Substitutions in an antibody Fv directed at a Bacillaceae Imm8 family immunity protein

Target, the Imm8 protein or possibly one domain of it: MSLEIKDYDASGFLEIEELHNLKYEGDIEFHFYLTLTIGNKGTDSGDLFSILVMTPMANQDYSINKHEKHYLIKYGDNWETIYNSLSEIVKSCSADSWAESVRKLSKHFRWEYEGIR

Starting Fv: VH: EVQLQESGPSLVKPSQTLSLTCSVTGDSITRSWYSWIRKFPGNKLEYMGYITKSGTTGYHPSLKSRISITRDTSKNQYYLQLNSVTTEDTATYYCARGGPYYWGQGTSVTVSS VL: DIVLTQSPATLSVTPGDSVSLSCRASQSSINFLHWYQQKSHESPRLLIKYANKLLSGIPSRFSGSGSGTDFTLSINSVETEDFGMYFCQQQDYFGYTFGGGTKLEIK

This is the structural model for those sequences.
Amino acid sequence: MSLEIKDYDASGFLEIEELHNLKYEGDIEFHFYLTLTIGNKGTDSGDLFSILVMTPMANQDYSINKHEKHYLIKYGDNWETIYNSLSEIVKSCSADSWAESVRKLSKHFRWEYEGIR
Amino acid sequence: EVQLQESGPSLVKPSQTLSLTCSVTGDSITRSWYSWIRKFPGNKLEYMGYITKSGTTGYHPSLKSRISITRDTSKNQYYLQLNSVTTEDTATYYCARGGPYYWGQGTSVTVSS
Amino acid sequence: DIVLTQSPATLSVTPGDSVSLSCRASQSSINFLHWYQQKSHESPRLLIKYANKLLSGIPSRFSGSGSGTDFTLSINSVETEDFGMYFCQQQDYFGYTFGGGTKLEIK
């Protein structure tokens, strides 16, 4: 399979325009959940995967559990660089089947159907 | 300025389906998450579910077997359908946008014989 | 799932008093804990997002504090317009949960 991001959404209080205008210059700390629709290239379907996106000081302030699925923002990041980094992670999770691809994706993202007992 | 307005019946009989409409003005429903939230007698709030920018839905586990959230992007409306209602579904129903930031006025629904 | 426990259920005060409302979460939320006010016959209004970030237009007598599982909404010198219900709300990847609410009422 060849995985790609089909769509994305920032949940909570971050509007899509605010997401597209993101720039981290070390001046303001923030964090939000980002939901990605991830599927095979050439199809128009995919599943929802979510990840916590956060600045370095937000990470330090909250003492993240290592099991929390997160992306740590780097100095100078904007939406384009964040999206490209996540897209590379998603592509690296491509496997021969959807089931194996999801298994790899679930190491980085929370899957909408993740059956946690 | 985003505005949300609920509409639908104020009285529904037990075992029937509750159907509500949220009409949205000031923004497209494809630009954010939209949700349904209800407030029971006794002031408890319950987040019922959402519809994402792309149209994918998520539901509260206790409602999953009988709830449906849909939309019509050409009308800029989204809908709640709650099947097999009981008197315990009596509540004020709100549509909401974002985390939520924006709430509708709410519509009171009574489930009674 | 996450459970939010608000206390007290009811708080009776005289205008001018300062008060604290508690919200305890069953799981840490990395401060994805938000506070809402709902006055009689009105829709809920967001006061504070991310535990301590006061929304524009909300009076400075409101403040939020806490982290992890224990959170507090403080109102310094309650005004008559502040009476009503207060709810905390927590968010995670796909979930949203409200607390049971605290009613702030005139003594």

The site spans a target β-sheet and its adjoining loops. Initially the heavy chain meets target Asp7, Asp9, Glu15 and Leu48, while the light chain covers target Phe13, His31, Tyr33 and Leu48 to Leu52 and reaches Arg110. Numbering is sequential along each chain. Every structure and binding outcome described here is computed, not measured. Each round modifies the incumbent, the best design so far, and is compared with it.

Round 1. Heavy-chain p.Gly98Asn is predicted to strengthen binding. The CDR-H3 glycine only grazes target Gly12, whereas asparagine hydrogen-bonds to the target Leu14 backbone. Light-chain Tyr50 trades contact with target Phe13 for a bond to the target His31 backbone, and heavy-chain Gly99 loses its bond to target Gly12. A polar side chain plausibly suits this loop's accessible backbone. Asn98 is carried forward.

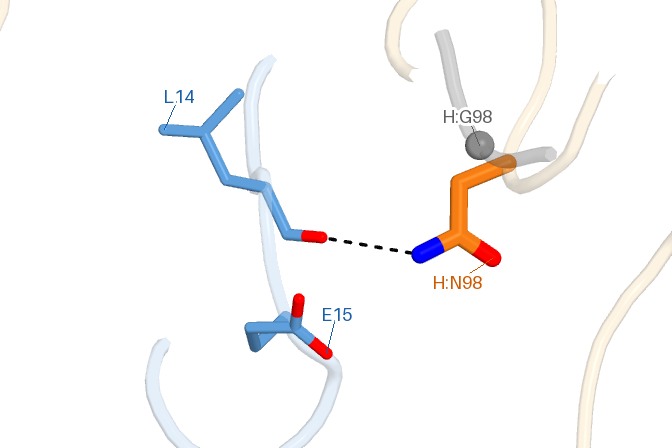
Heavy-chain p.Gly98Asn near target Leu14 and Glu15, with the old binder overlaid on the new pose (old side chain gray, new orange, target blue). Only one of the repeated predictions is pictured each time, with dashes for its possible hydrogen bonds; the text follows the consensus of the predictions, so the two can differ.

Round 2. Heavy-chain p.Lys53His with light-chain p.Phe32Leu and p.Gln91Tyr is predicted to impair binding severely. In the incumbent, heavy-chain Lys53 engages target Asp7 and the Tyr8 backbone, light-chain Phe32 lies against target His31, Phe32, Tyr33 and Leu52, and light-chain Gln91 hydrogen-bonds to target Ser11. The variant has no reliable pose, so its contacts cannot explain the loss. The incumbent stands.

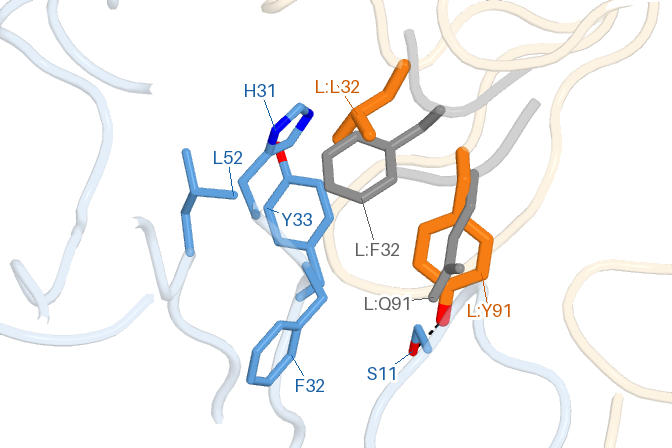
Light-chain p.Phe32Leu and p.Gln91Tyr with target Ser11, His31, Phe32, Tyr33 and Leu52.

Round 3. Light-chain p.Ile30Leu with p.Gln91His is predicted to be harmless but brings no clear gain. Leu30, in CDR-L1, keeps the backbone bond to target His31 and contact with Leu52, exchanging target Tyr62 for Ile64. His91, in CDR-L3, preserves the bond to target Ser11 and adds packing against Ser11 and Tyr33. Both appear to do much the same job as their predecessors, and neither is retained.

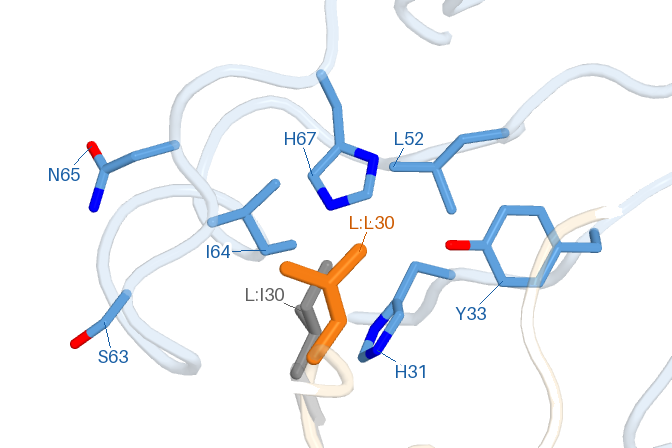
Light-chain p.Ile30Leu near target His31, Leu52 and Ile64.

Round 4. With light-chain p.Gln91His alone, the modelled interaction is essentially unchanged. The glutamine's hydrogen bond to target Ser11 gives way to ring contacts with Ser11 and Tyr33, apparently an even exchange. The incumbent remains.

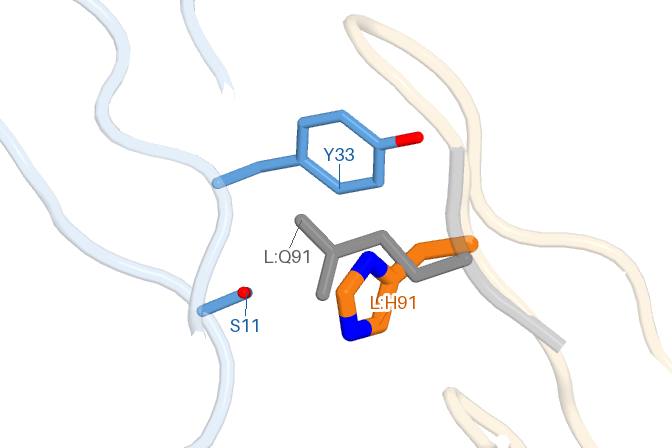
Light-chain p.Gln91His beside target Ser11 and Tyr33.

Round 5. Light-chain p.Asn31Arg, p.Phe32Ile and p.Gln91His together are predicted to improve binding greatly. Where Asn31 bonded to target Tyr62, Arg31 forms a salt bridge with target Glu68, rests against Leu52 and takes over the His31 backbone bond from light-chain Ile30. Arginine's long, charged side chain suits a hydrophobic patch bordered by an acid. The smaller Ile32 keeps target His31 and Tyr33 but releases Phe32 and Leu52, perhaps making room. His91 contacts target Ser11 and Tyr33. Since it is neutral alone, the gain probably involves the CDR-L1 pair, whose contributions are not separated. All three are carried forward.

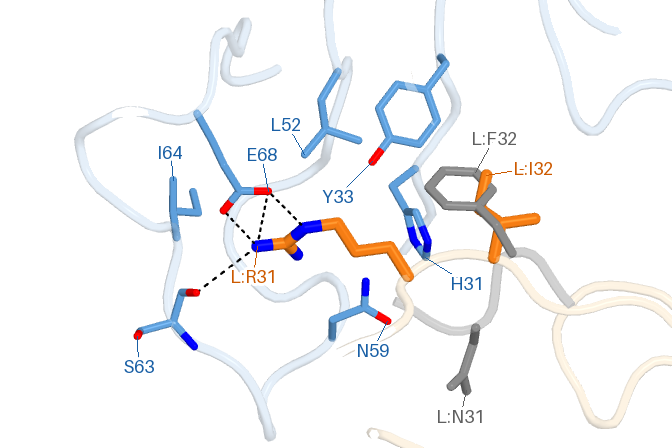
Light-chain p.Asn31Arg and p.Phe32Ile with target His31, Tyr33, Leu52 and Glu68.

Round 6. Light-chain p.Ile30Leu with p.Arg31Gln makes the modelled interaction much weaker. Leu30 reaches target Leu52, Tyr62 and Ile64, where Ile30 had no stable partner. Gln31 bonds to target Tyr62 but gives up the arginine's contacts with His31, Leu52 and Glu68. Leu30 was tolerated in round 3, so losing the arginine is the likelier cause. The incumbent is kept.

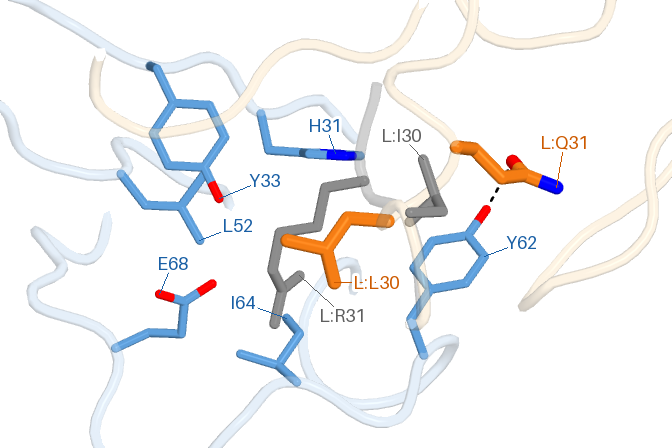
Light-chain p.Arg31Gln and p.Ile30Leu near target His31, Leu52, Tyr62 and Glu68, with the old binder overlaid on the new pose.

Round 7. Heavy-chain p.Gly58Tyr is predicted to leave binding about where it was. This CDR-H2 glycine has no lasting target contact, while tyrosine leans against target Leu48. That leucine already meets light-chain Phe94, so further cover may add little. The substitution is not adopted.

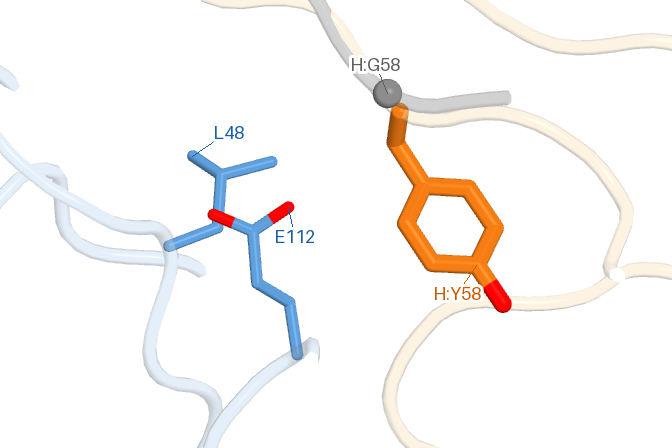
Heavy-chain p.Gly58Tyr near target Leu48 and Glu112.

Round 8. Heavy-chain p.Ser54Ile with light-chain p.Ile30Leu and p.Arg31Gln is predicted to weaken binding. In CDR-H2, Ile54 replaces the serine's hydrogen bonds to target Asp7 with packing across Lys6, Asp7 and Thr37. Light-chain Leu30 engages target His31, Leu52 and Ile64, but Gln31 finds no steady partner, and the bridge to target Glu68 is again missing. The loss is milder than in round 6, suggesting that Ile54 partly compensates. The incumbent stays.

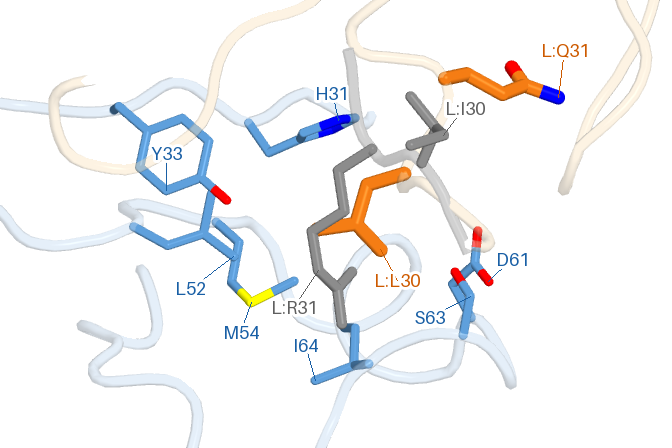
Light-chain p.Arg31Gln and p.Ile30Leu near target His31, Leu52 and Ile64.

Round 9. Light-chain p.Ile32Phe with p.Tyr50Met is predicted to be very harmful. The restored phenylalanine adds target Phe32 to its contacts with His31 and Tyr33. In CDR-L2, Tyr50 lay against target Gly12 and His31 and bonded to the His31 backbone, whereas methionine, with neither ring nor hydroxyl, merely brushes His31. Losing this anchor could explain the result, as could crowding by the larger residue at position 32. Both are discarded.

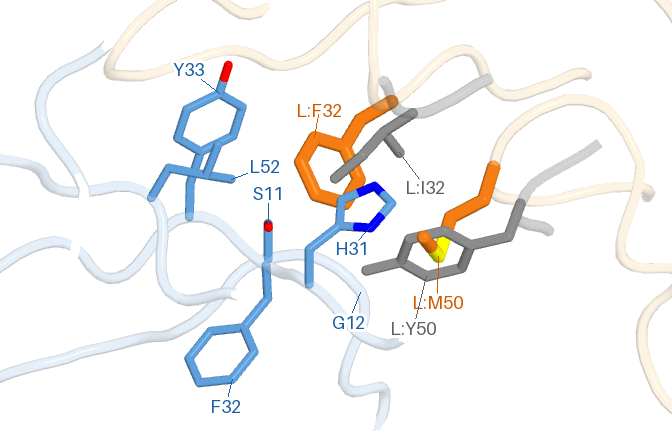
Light-chain p.Ile32Phe and p.Tyr50Met with target Gly12, His31, Phe32 and Tyr33.

Round 10. Heavy-chain p.Ser54Ile with p.Gly58Tyr is predicted to be helpful. Ile54 gives up the serine hydroxyl but keeps a backbone bond to target Asp7 and spreads over Lys6, Asp7 and Thr37, while Tyr58 meets target Leu48. Heavy-chain Trp33 and Tyr102 gain contacts, although heavy-chain Lys53 loses its salt bridge to target Asp7, and heavy-chain Asn98 and light-chain His91 lose hydrogen bonds. Tyr58 alone is neutral, which points to Ile54, possibly with its help. A branched hydrocarbon may fit the nonpolar parts of these polar strand residues. Both join the incumbent.

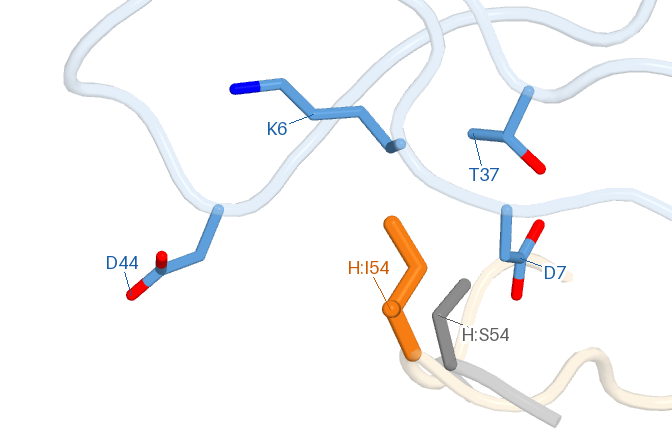
Heavy-chain p.Ser54Ile with target Lys6, Asp7, Thr37 and Asp44.

Round 11. The modelled interaction gets weaker with heavy-chain p.Tyr101Asp and light-chain p.Phe94Tyr. Tyr101, in CDR-H3, covered target Gly12 to Leu14 and bonded to the Gly12 backbone. Aspartate holds none of this, and heavy-chain Arg97 also loses its bridge to target Glu15. Light-chain Tyr94 retains the phenylalanine's packing against target Leu48 to Ser50 and Arg110 to Glu112, adding bonds to their backbone. The likelier culprit is therefore a short acid facing a hydrophobic loop, though it is not tested alone. Neither is retained.

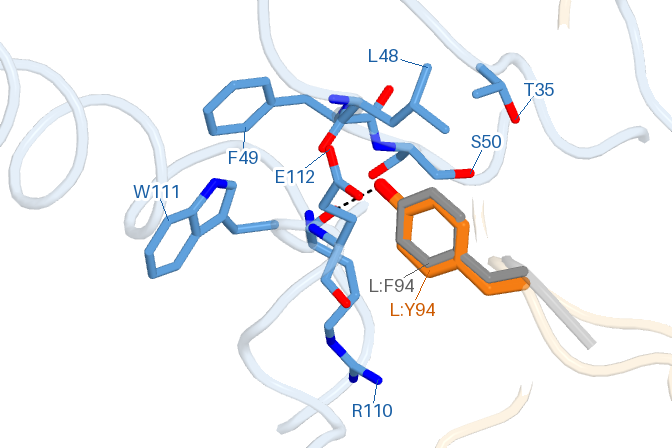
Light-chain p.Phe94Tyr among target Leu48 to Ser50 and Arg110 to Glu112.

Round 12. Heavy-chain p.Thr52Ser has no appreciable predicted effect on binding. The CDR-H2 threonine skims target Asp7, Thr37 and Leu48, and serine hydrogen-bonds to Asp7. Either small hydroxyl side chain seems acceptable, and Thr52 remains.

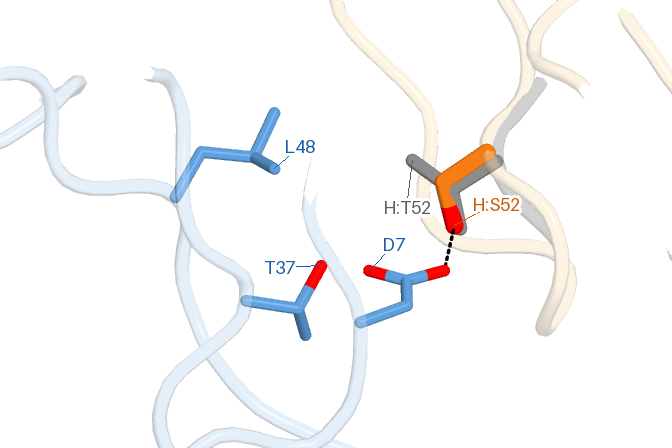
Heavy-chain p.Thr52Ser near target Asp7, Thr37 and Leu48.

Round 13. Light-chain p.Ile32His, p.Tyr93Met and p.Phe94Asn are predicted to weaken binding sharply. His32 adds a hydrogen bond to target His31. Met93 keeps most of the tyrosine's packing but not its bonds to target Ser50 and the Lys69 backbone, and Asn94 replaces a broad aromatic contact with a bond to target Arg110. The pose shifts, and light-chain Arg31 parts from target Glu68 and Leu52. Removing the CDR-L3 rings plausibly unseats the chain, although no substitution is isolated. The incumbent holds.

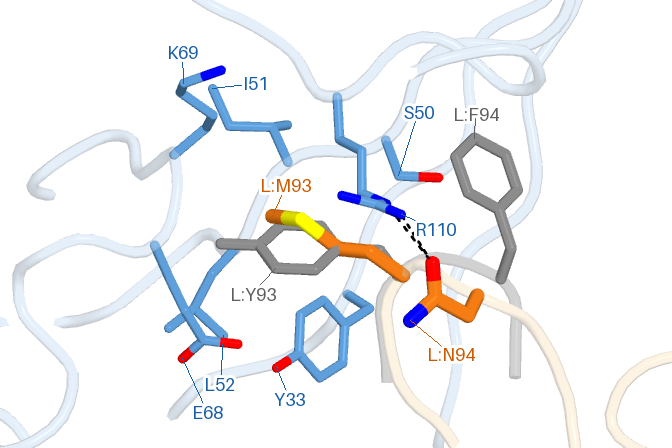
Light-chain p.Tyr93Met and p.Phe94Asn near target Tyr33, Ser50, Lys69 and Arg110.

Round 14. For heavy-chain p.Tyr50Glu with light-chain p.Ser29Lys, the modelled interaction is far weaker. The CDR-H2 tyrosine rested on target Leu48, while glutamate only grazes target Ser11 and Tyr33. Light-chain Lys29 reaches target Asp27, where serine had no stable contact. An acid may be unwelcome beside the leucine, but the Fv adopts a different pose, which obscures the cause. Both are dropped.

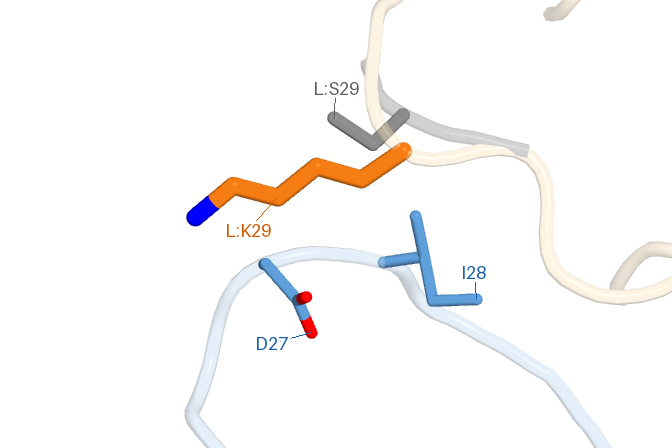
Light-chain p.Ser29Lys near target Asp27 and Ile28, with the old binder overlaid on the new pose.

Round 15. Heavy-chain p.Thr52Asp with light-chain p.Ile32Leu is predicted to impair binding heavily. The Fv again docks differently. Heavy-chain Asp52 leaves the threonine's neighbors and lightly meets target Ser11, Tyr33 and Thr35, while light-chain Leu32 loses the isoleucine's hold on target His31 and Tyr33. Since serine is tolerated at position 52, repulsion from target Asp7 is plausible, but the leucine's shape may also matter. The incumbent is unchanged.

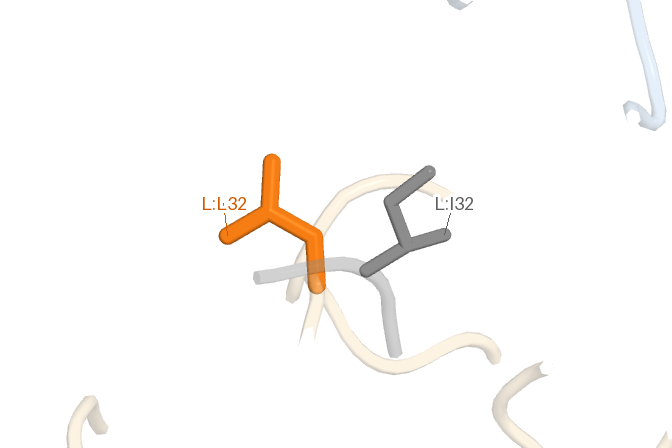
Light-chain p.Ile32Leu, with the old binder overlaid on the new pose and no target residues drawn.

The best design overall is that of round 10, with a confidently modelled interface and much stronger predicted binding than the start. It carries heavy-chain p.Ser54Ile, p.Gly58Tyr and p.Gly98Asn and light-chain p.Asn31Arg, p.Phe32Ile and p.Gln91His.

Final Fv: VH: EVQLQESGPSLVKPSQTLSLTCSVTGDSITRSWYSWIRKFPGNKLEYMGYITKIGTTYYHPSLKSRISITRDTSKNQYYLQLNSVTTEDTATYYCARNGPYYWGQGTSVTVSS VL: DIVLTQSPATLSVTPGDSVSLSCRASQSSIRILHWYQQKSHESPRLLIKYANKLLSGIPSRFSGSGSGTDFTLSINSVETEDFGMYFCQQHDYFGYTFGGGTKLEIK

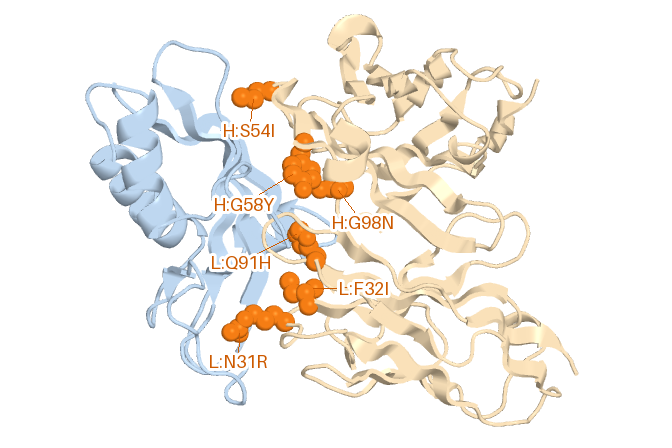
The final complex, with the target pale blue, the binder pale orange and side chains that differ from the start as orange spheres.

On the light chain, the predictions favor a long, positive side chain at 31 to span target Leu52 and Glu68, accompanied by isoleucine at 32. They favor tyrosine at 50 against target Gly12 and His31, and aromatic rings at 93 and 94 over the sheet around target Ser50 and toward Arg110. Position 91 accepts glutamine or histidine.

On the heavy chain, they favor isoleucine at 54 over target Lys6, Asp7 and Thr37, tyrosines at 50 and 58 by target Leu48, and a small hydroxyl residue at 52. Trp33 and Lys53 hold the strand around target Asp7, while Arg97 and Tyr101 hold the target loop from Gly12 to Glu15. Asparagine is preferred to glycine at 98, although its hydrogen bond does not persist.

The predictions argue against acids at heavy-chain 50, 52 and 101, glutamine in place of light-chain Arg31, and removal of the interface tyrosines or light-chain Phe94. Each warning comes from combined substitutions, so individual blame remains an inference.